# Editing an antibody against a ComFB family protein

The target is a late competence development ComFB family protein from Eubacteriales.

Target sequence: MNGEDANSYVIKNVVEELVAFHLDDCIAAAGTCGCPRCRADITAYTLNHFPPRYVVTEMGDILVRANMMTPQSGADIIAEVMQAIKVVSQSPHHKSESPVG

Starting antibody Fv, numbered sequentially along each chain: VH: EVQLQESGPSLVKPSQTLSLTCSVTGDSIELGLWSWIRKFPGNKLEYMGYIFLEPYTFYHPSLKSRISITRDTSKNQYYLQLNSVTTEDTATYYCARGAGRYWGQGTSVTVSS VL: DIVLTQSPATLSVTPGDSVSLSCRASQSVGSSLHWYQQKSHESPRLLIKYATTLMSGIPSRFSGSGSGTDFTLSINSVETEDFGMYFCQQRHKAPTTFGGGTKLEIK

In silico complex, binder last:
């Protein structure tokens, strides 16, 4: 019996990692709020408006991360994150400043 | 590990153009946000601008008529040009990753006759 | 532009004291407020991003708090290596701006 790897495998949406990788630059470029709520809203909007790319990987496999950094994938993600920022920044949901009026 | 190093003249005459180079190692500059920041005598910091993926570029409004930030991805370098300098442009100039994640050592520039 | 006012301008303390440095924004910056340390003859070093997130390699005696317009950098039990300048920076609205700094010096 030739070995089958019995290590745990996970399903991962590579787009989530690409968004996380570029998010700080995009927030800085837009000059918008980067609090945890705004970051979550921007990420969620992006993921709902960008096709997912699911892969199966071993937990902690860094080779998948290397592929996330292609120039074309990076540029496409940046454009979508910037659009998400535009939408989220118009009606932010962060806790510290609930609108009353 | 990202490292940034400024280079260029330490003395520039009034009305000339200040040109600085930032050499980057440890990461590609192609998709990142890269900044220029200066510190005046008296410890006042001014964020001059950044270059990012087009169309996302920013210049401080007070500098917009005379600043240019450009890059050469093949050399992994980005550049500051500041035209028509005056003695008020005397400062230590820093290049920086993002809006301040990593900073270069800084280069002191004096504008004097 | 969003103006950041840091107070006090100078804070003289003895090693072992606990201190708080204030940064006040002229309008809300949410949590997009970042703290830097600059020692003499060194480049600024990012200590805290987004008001409260301590950067890797920064001692746990540093902490940040606040949101909106009022922010605090706290140093629990100041050490001799902590003396220097401290700047806040907002990245909420272009142009990104810095506070005028607080000098932390030995009493």
């Amino acid at each position: 019996m030739n070995g089958e790897d019995a290590n745990s495998y996970v399903i991962k949406n590579v787009v989530e990692e690409l968004v996380a990788f570029h998010l700080d630059d995009c927030i800085a470029a837009a000059g918008t709020c980067g609090c945890p709520r705004c970051r979550a809203d921007i990420t969620a909007y992006t993921l709902n408006h960008f096709p997912p790319r699911y892969v199966v990987t071993e937990m902690g496999d860094i080779l998948v991360r290397a592929n996330m950094m292609t120039p074309q994938s990076g540029a496409d993600i940046i454009a979508e994150v910037m659009q998400a920022i535009k939408v989220v920044s118009q009606s932010p949901h962060h806790k510290s400043e609930s609108p009353v009026g | 590990e990202v490292q940034l190093q400024e280079s260029g003249p330490s003395l520039v005459k009034p009305s000339q153009t200040l040109s600085l180079t930032c050499s980057v190692t440890g990461d590609s500059i192609e998709l990142g946000l890269w900044s220029w920041i200066r510190k005046f005598p008296g410890n006042k910091l001014e964020y001059m601008g950044y270059i990012f993926l087009e169309p996302y570029t920013f210049y401080h409004p007070s500098l917009k008529s005379r600043i240019s930030i450009t890059r050469d991805t093949s050399k992994n370098q980005y550049y500051l040009q500041l035209n028509s300098v005056t003695t008020e442009d005397t400062a230590t100039y820093y290049c920086a990753r993002g809006a301040g994640r990593y900073w270069g050592q800084g280069t002191s520039v004096t504008v004097s006759s | 532009d969003i103006v950041l006012t840091q107070s006090p301008a100078t804070l003289s303390v003895t090693p072992g004291d606990s201190v708080s440095l204030s940064c006040r924004a002229s309008q809300s910056v949410g949590s997009s407020l970042h703290w830097y340390q600059q020692k003499s003859h060194e480049s600024p070093r990012l200590l805290i991003k987004y008001a409260t997130t301590l950067m890797s390699g920064i001692p746990s005696r540093f902490s940040g708090s606040g949101s909106g317009t009022d922010f605090t950098l706290s140093i629990n039990s100041v050490e001799t290596e902590d003396f220097g300048m401290y700047f806040c920076q907002q990245r909420h609205k272009a142009p990104t701006t810095f506070g005028g700094g607080t000098k932390l010096e030995i009493k």

Every structure and outcome here is a computed prediction, and none is a measurement.

## Heavy-chain loops and their light-chain neighbours

Q: H: and L: mark the antibody's heavy and light chains, and unprefixed residues are the target's. Design 1 applies H:F52L and L:K93E to the starting sequence, our first reference. H:F52 rests against D25, C26, A29 and I78, while L:K93 grazes G31. What happens?

A: Predicted affinity is much lower, and no reliable binding arrangement emerges. Leucine may underfill the ring's site, though the charge reversal could also contribute.

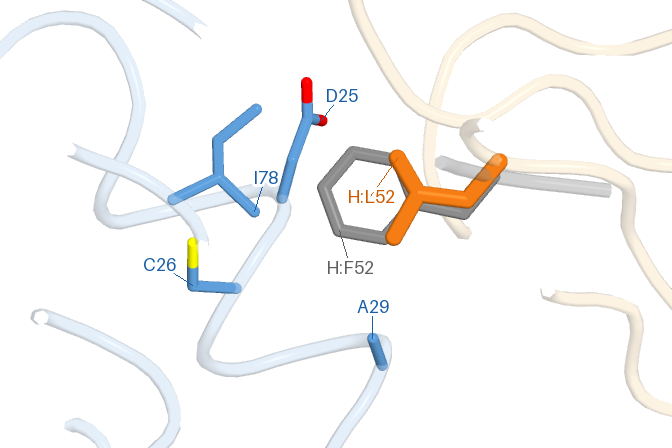
H:F52L near D25, C26, A29 and I78, overlaid on the earlier pose, with the old side chain gray, the new one orange and target residues blue. Here and below, any dashes link polar atoms that lie close in one sampled model; the text follows the consensus of the predictions, so the two can differ.

Q: Design 2 combines H:L53G and L:S31H. The leucine lies against A75 and I78, and the serine brushes C33, G34 and C35. How does it fare?

A: Far lower affinity is predicted, with the placement uncertain. Glycine removes a hydrophobic side chain and histidine adds bulk beside a loop, so either could be responsible.

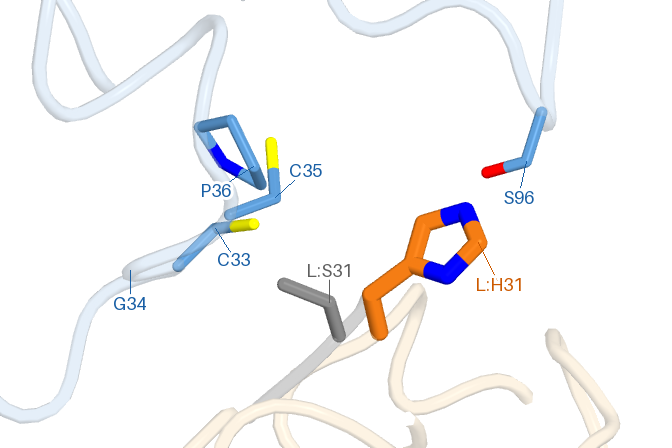
L:S31H beside C33, G34, C35 and P36, overlaid on the earlier pose.

Q: H:L31, in CDR-H1, contacts H22, P71 and G74. What does H:L31N do in design 3?

A: It lowers predicted affinity and leaves the pose in doubt. In this background, the interface may depend on leucine's nonpolar contacts.

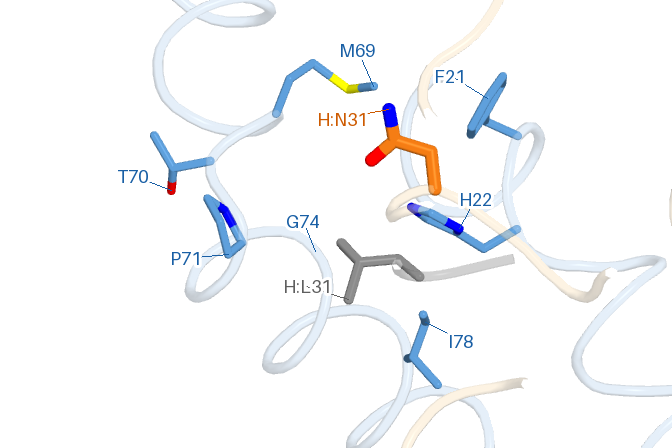
H:L31N among F21, H22, P71, G74 and I78.

Q: Design 4 makes H:Y50G and H:A99D. The tyrosine covers A29 and hydrogen-bonds to its backbone, while the alanine just reaches A28. What follows?

A: Predicted affinity falls steeply, and the complex cannot be modelled reliably. Losing the tyrosine and putting a charge beside nonpolar A28 are both plausible costs.

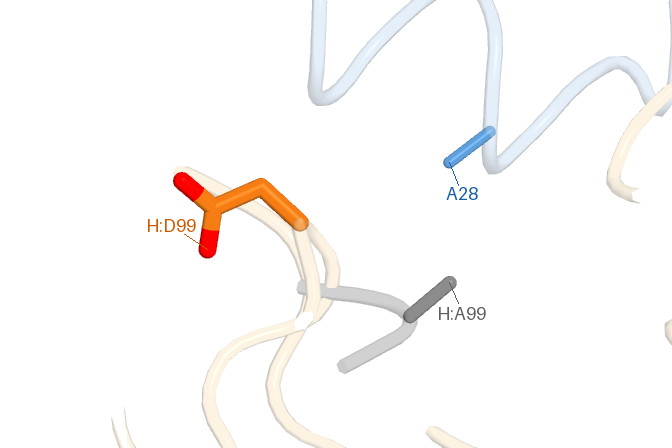
H:A99D next to A28, overlaid on the earlier pose.

Q: Design 5 changes that tyrosine on A29 with H:Y50W and adds H:G98E, where glycine skims D25. What is the result?

A: Lower predicted affinity, with no dependable pose. Tryptophan lacks tyrosine's hydroxyl, and glutamate may repel D25, but the effects cannot be separated.

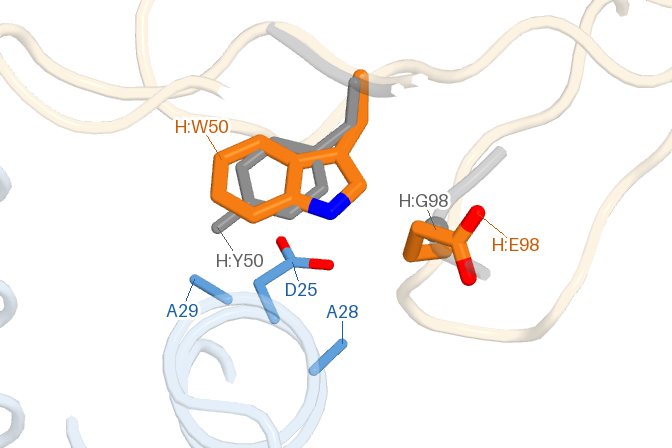
H:Y50W and H:G98E near D25, A28 and A29.

## The rim of the interface

Q: Design 6 pairs H:G32R with L:H92F. The glycine lightly touches D25, and the histidine does the same to G31 and T32. Does anything shift?

A: Predicted affinity is essentially unchanged. H:R32 forms a salt bridge with D25, leans on F21 and hydrogen-bonds to its backbone, while L:F92 only skims G31, T32 and C33. Meanwhile H:R97 loses its own bridge to D25 and H:L31 leaves H22, so gains and losses may cancel.

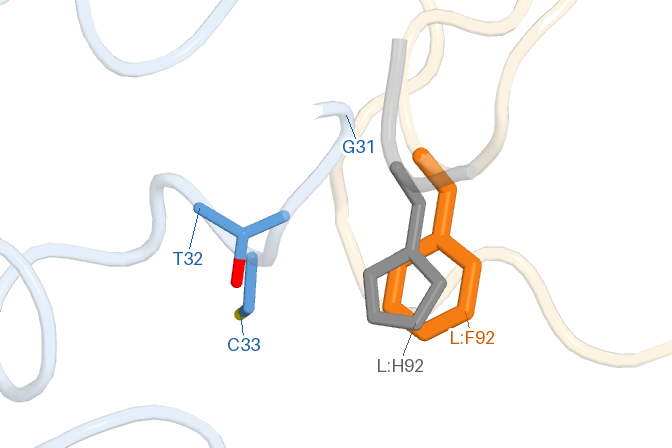
L:H92F beside G31, T32 and C33.

Q: L:G30, in CDR-L1, makes no lasting contact with the target. What comes of L:G30H in design 7?

A: Predicted affinity is higher, and this design becomes the reference. The histidine brushes H94, S98, P99 and V100 in the target's tail. The extra reach may help, although such light contacts are only a partial explanation.

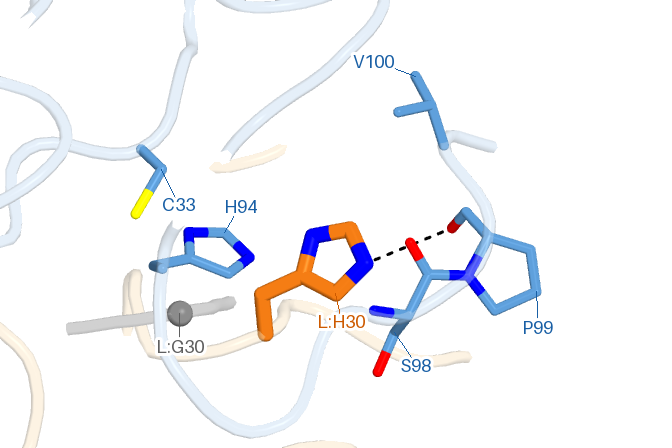
L:G30H with C33, H94, S98, P99 and V100.

Q: Design 8 tries H:E30L, where glutamate grazes P71. How does it compare?

A: It is level with the reference in predicted affinity. Leucine settles against P71, but this peripheral contact apparently adds little.

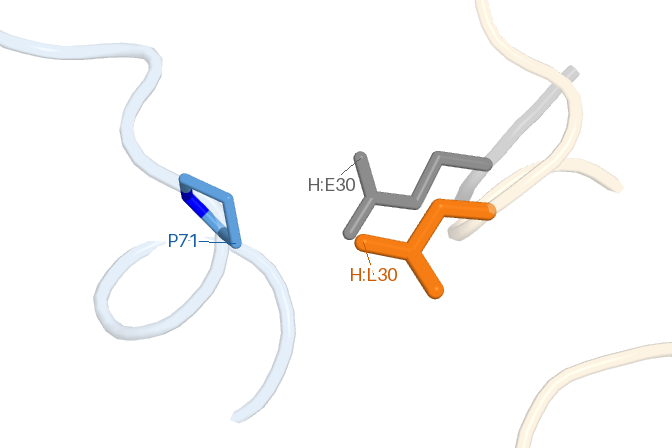
H:E30L next to P71.

## Against the target's helices

Q: Design 9 makes H:L33F and L:S28L. H:L33 sits against D25, A28 and A29, with its backbone hydrogen-bonded to D25. L:S28 has no persistent contact in the reference. What is the effect?

A: Much lower affinity is predicted, and the pose is unreliable. The ring may be too large for a spot so close to the helix, though the light-chain edit cannot be excluded.

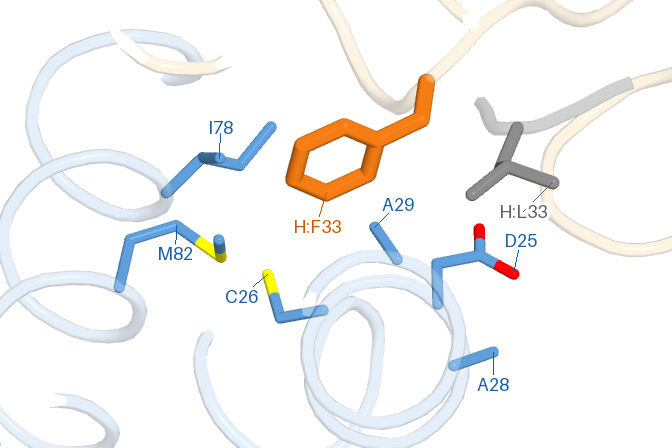
H:L33F among D25, C26, A28, A29, I78 and M82.

Q: Design 10 carries only H:F52V, replacing the ring that meets D25, C26, A29 and I78. How does valine do?

A: Predicted affinity drops sharply, with no trustworthy placement. Like leucine in design 1, valine probably cannot span the two helices as phenylalanine does.

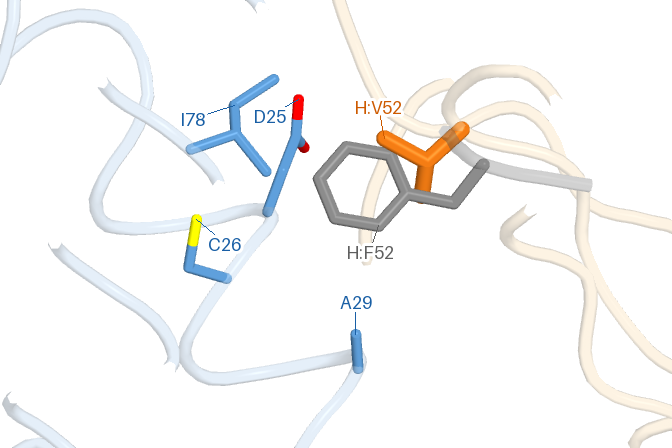
H:F52V near D25, C26, A29 and I78, overlaid on the earlier pose.

Q: Design 11 makes H:L53G alone, at the leucine touching A75 and I78. What happens?

A: This single edit gives far lower predicted affinity and an uncertain pose. The patch seems to need hydrophobic cover, and glycine may also loosen CDR-H2. This edit could suffice to explain design 2.

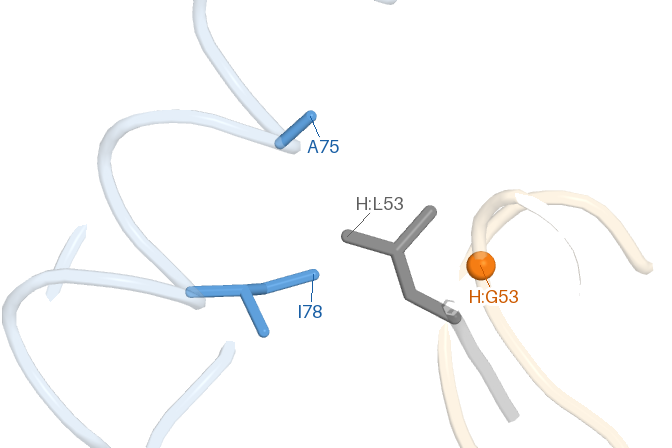
H:L53G near A75 and I78, overlaid on the earlier pose.

Q: Design 12 combines H:G32R, at the glycine grazing D25, with H:L53I, at the leucine on A75 and I78. What results?

A: Predicted affinity rises, and both edits enter the reference. H:R32 again bridges to D25, contacts F21 and bonds to its backbone, while H:I53 keeps A75 and I78 covered. Elsewhere, L:H30 gains a hydrogen bond to E97 and H:L31 loses H22. Charge pairing and a better hydrophobic fit could each help, but neither edit is tested alone.

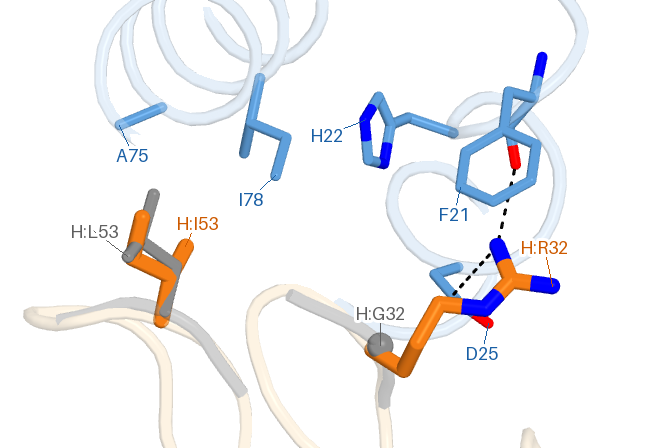
H:L53I and H:G32R with F21, H22, D25, A75 and I78.

## The target's A28–P36 stretch and the adjoining helices

Q: Design 13 edits CDR-L3 with L:H92N and L:A94L. The histidine skims G31 and T32, and the alanine has no stable contact. How does the pair fare?

A: Higher predicted affinity makes this the new reference. L:N92 forms a backbone-to-backbone hydrogen bond with T32 and also bonds to the backbone of C33. L:L94 lies against A30 and G31. Small residues leave this loop's backbone accessible, which probably suits close polar and nonpolar contacts, though the credit cannot be divided.

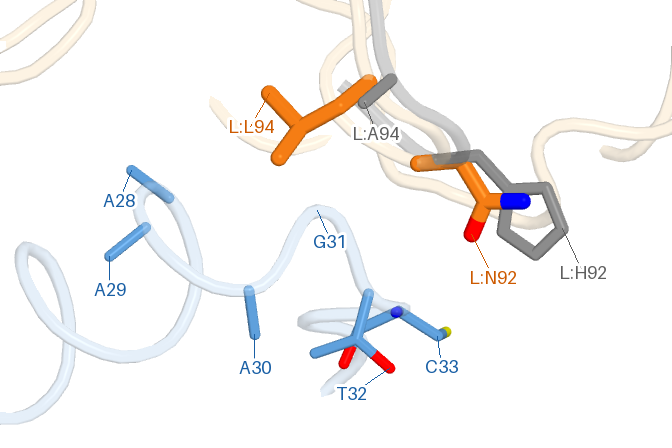
L:H92N and L:A94L along target residues A28 to C33.

Q: Design 14 introduces H:L33W, where leucine contacts D25, A28 and A29 and bonds to D25 through its backbone. What does tryptophan do?

A: It leaves predicted affinity much lower. It touches the same residues and bonds to the backbone of D25, but H:F52 loses D25 and A29. Its bulk likely displaces that ring, consistent with the crowding suspected in design 9.

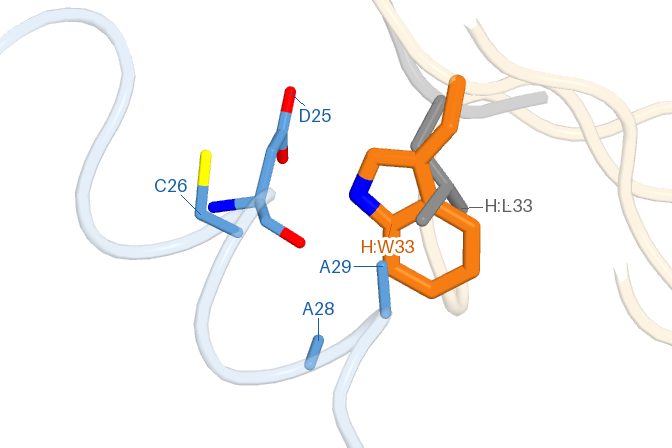
H:L33W with D25, C26, A28 and A29.

Q: Design 15 joins H:E30L and L:K93G. The glutamate now has no regular contact, and the lysine grazes G31. Does the prediction move?

A: Predicted affinity stays about the same. H:L30 remains clear of the target, L:G93 makes a backbone-to-backbone hydrogen bond with G31, and H:L31 loses P71. These changes may offset one another.

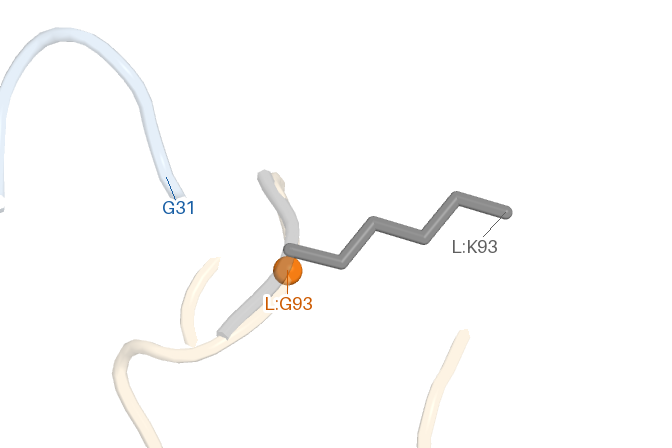
L:K93G beside G31.

Q: Design 16 makes L:S31A and L:S32R. L:S31 brushes C35 and P36, while L:S32 hydrogen-bonds to the backbone of G34. What follows?

A: A large fall in predicted affinity. L:A31 has no consistent contact, and L:R32 presses against T32 and C33 without the bond to G34. Arginine may be too long here, although the alanine could share the blame.

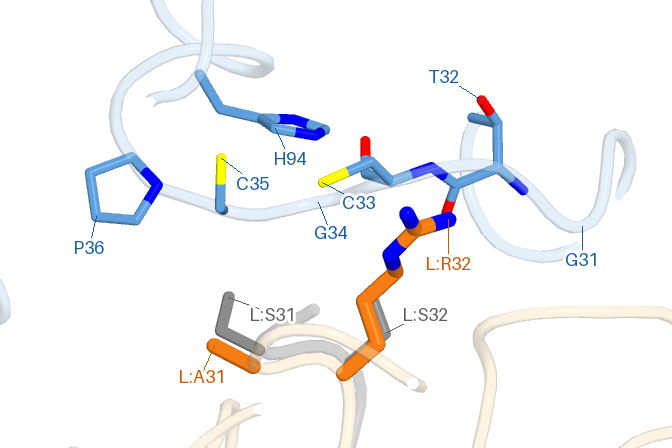
L:S32R and L:S31A near target residues G31 to P36 and H94.

Q: Design 17 revisits H:L31N, with the leucine now against P71, G74, A75 and I78. What happens in this background?

A: Predicted affinity is comparable to the reference's, so the edit is not kept. Asparagine hydrogen-bonds to the backbone of P71 and retains G74 and I78. Unlike in design 3, contacts added since the start may hold the pose well enough to tolerate it.

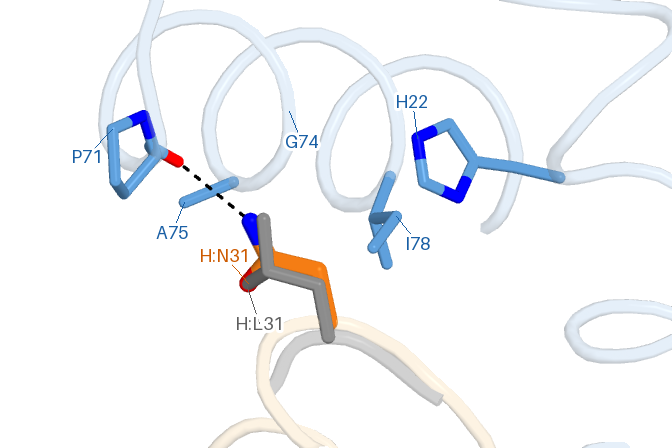
H:L31N among H22, P71, G74, A75 and I78.

## What the target wants

Design 13 is the best overall, carrying H:G32R, H:L53I, L:G30H, L:H92N and L:A94L. Its predicted affinity is much higher than the starting design's, and its interface is modelled with confidence.

Final sequence: VH: EVQLQESGPSLVKPSQTLSLTCSVTGDSIELRLWSWIRKFPGNKLEYMGYIFIEPYTFYHPSLKSRISITRDTSKNQYYLQLNSVTTEDTATYYCARGAGRYWGQGTSVTVSS VL: DIVLTQSPATLSVTPGDSVSLSCRASQSVHSSLHWYQQKSHESPRLLIKYATTLMSGIPSRFSGSGSGTDFTLSINSVETEDFGMYFCQQRNKLPTTFGGGTKLEIK

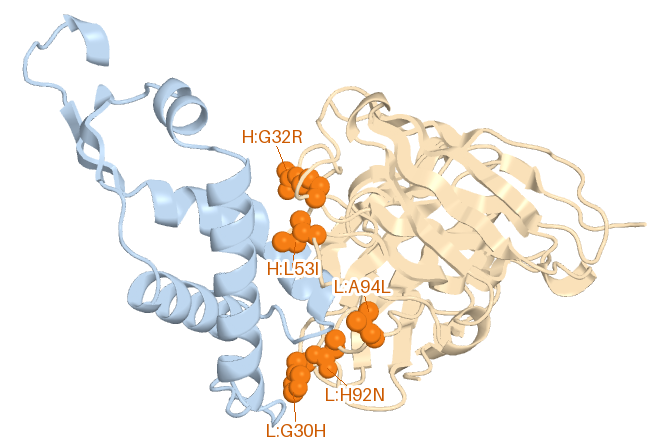
The final complex, with the target pale blue, the binder pale orange and side chains that differ from the start as orange spheres.

On the helices, the predictions favor closely fitted hydrophobic side chains: phenylalanine at H:52, isoleucine or leucine at H:53, and leucine at H:33. They also support keeping H:Y50 on A29 and H:L31 near P71, though the latter's importance depends on background. H:R32 complements acidic D25, and H:Y56 covers M82.

Along the loops, they favor hydrogen-bonding residues. L:H30 bonds to H94 and E97 in the final model, while L:S32 and L:N92 engage exposed backbone, with L:L94 adding nonpolar contact alongside. Leucine at H:30 brings no clear predicted benefit.

The predictions argue against shrinking H:52, stripping the side chain from H:53 or putting a large ring at H:33. Evidence from paired edits also cautions against replacing H:Y50, adding acidic residues at H:98 or H:99, and crowding L:32.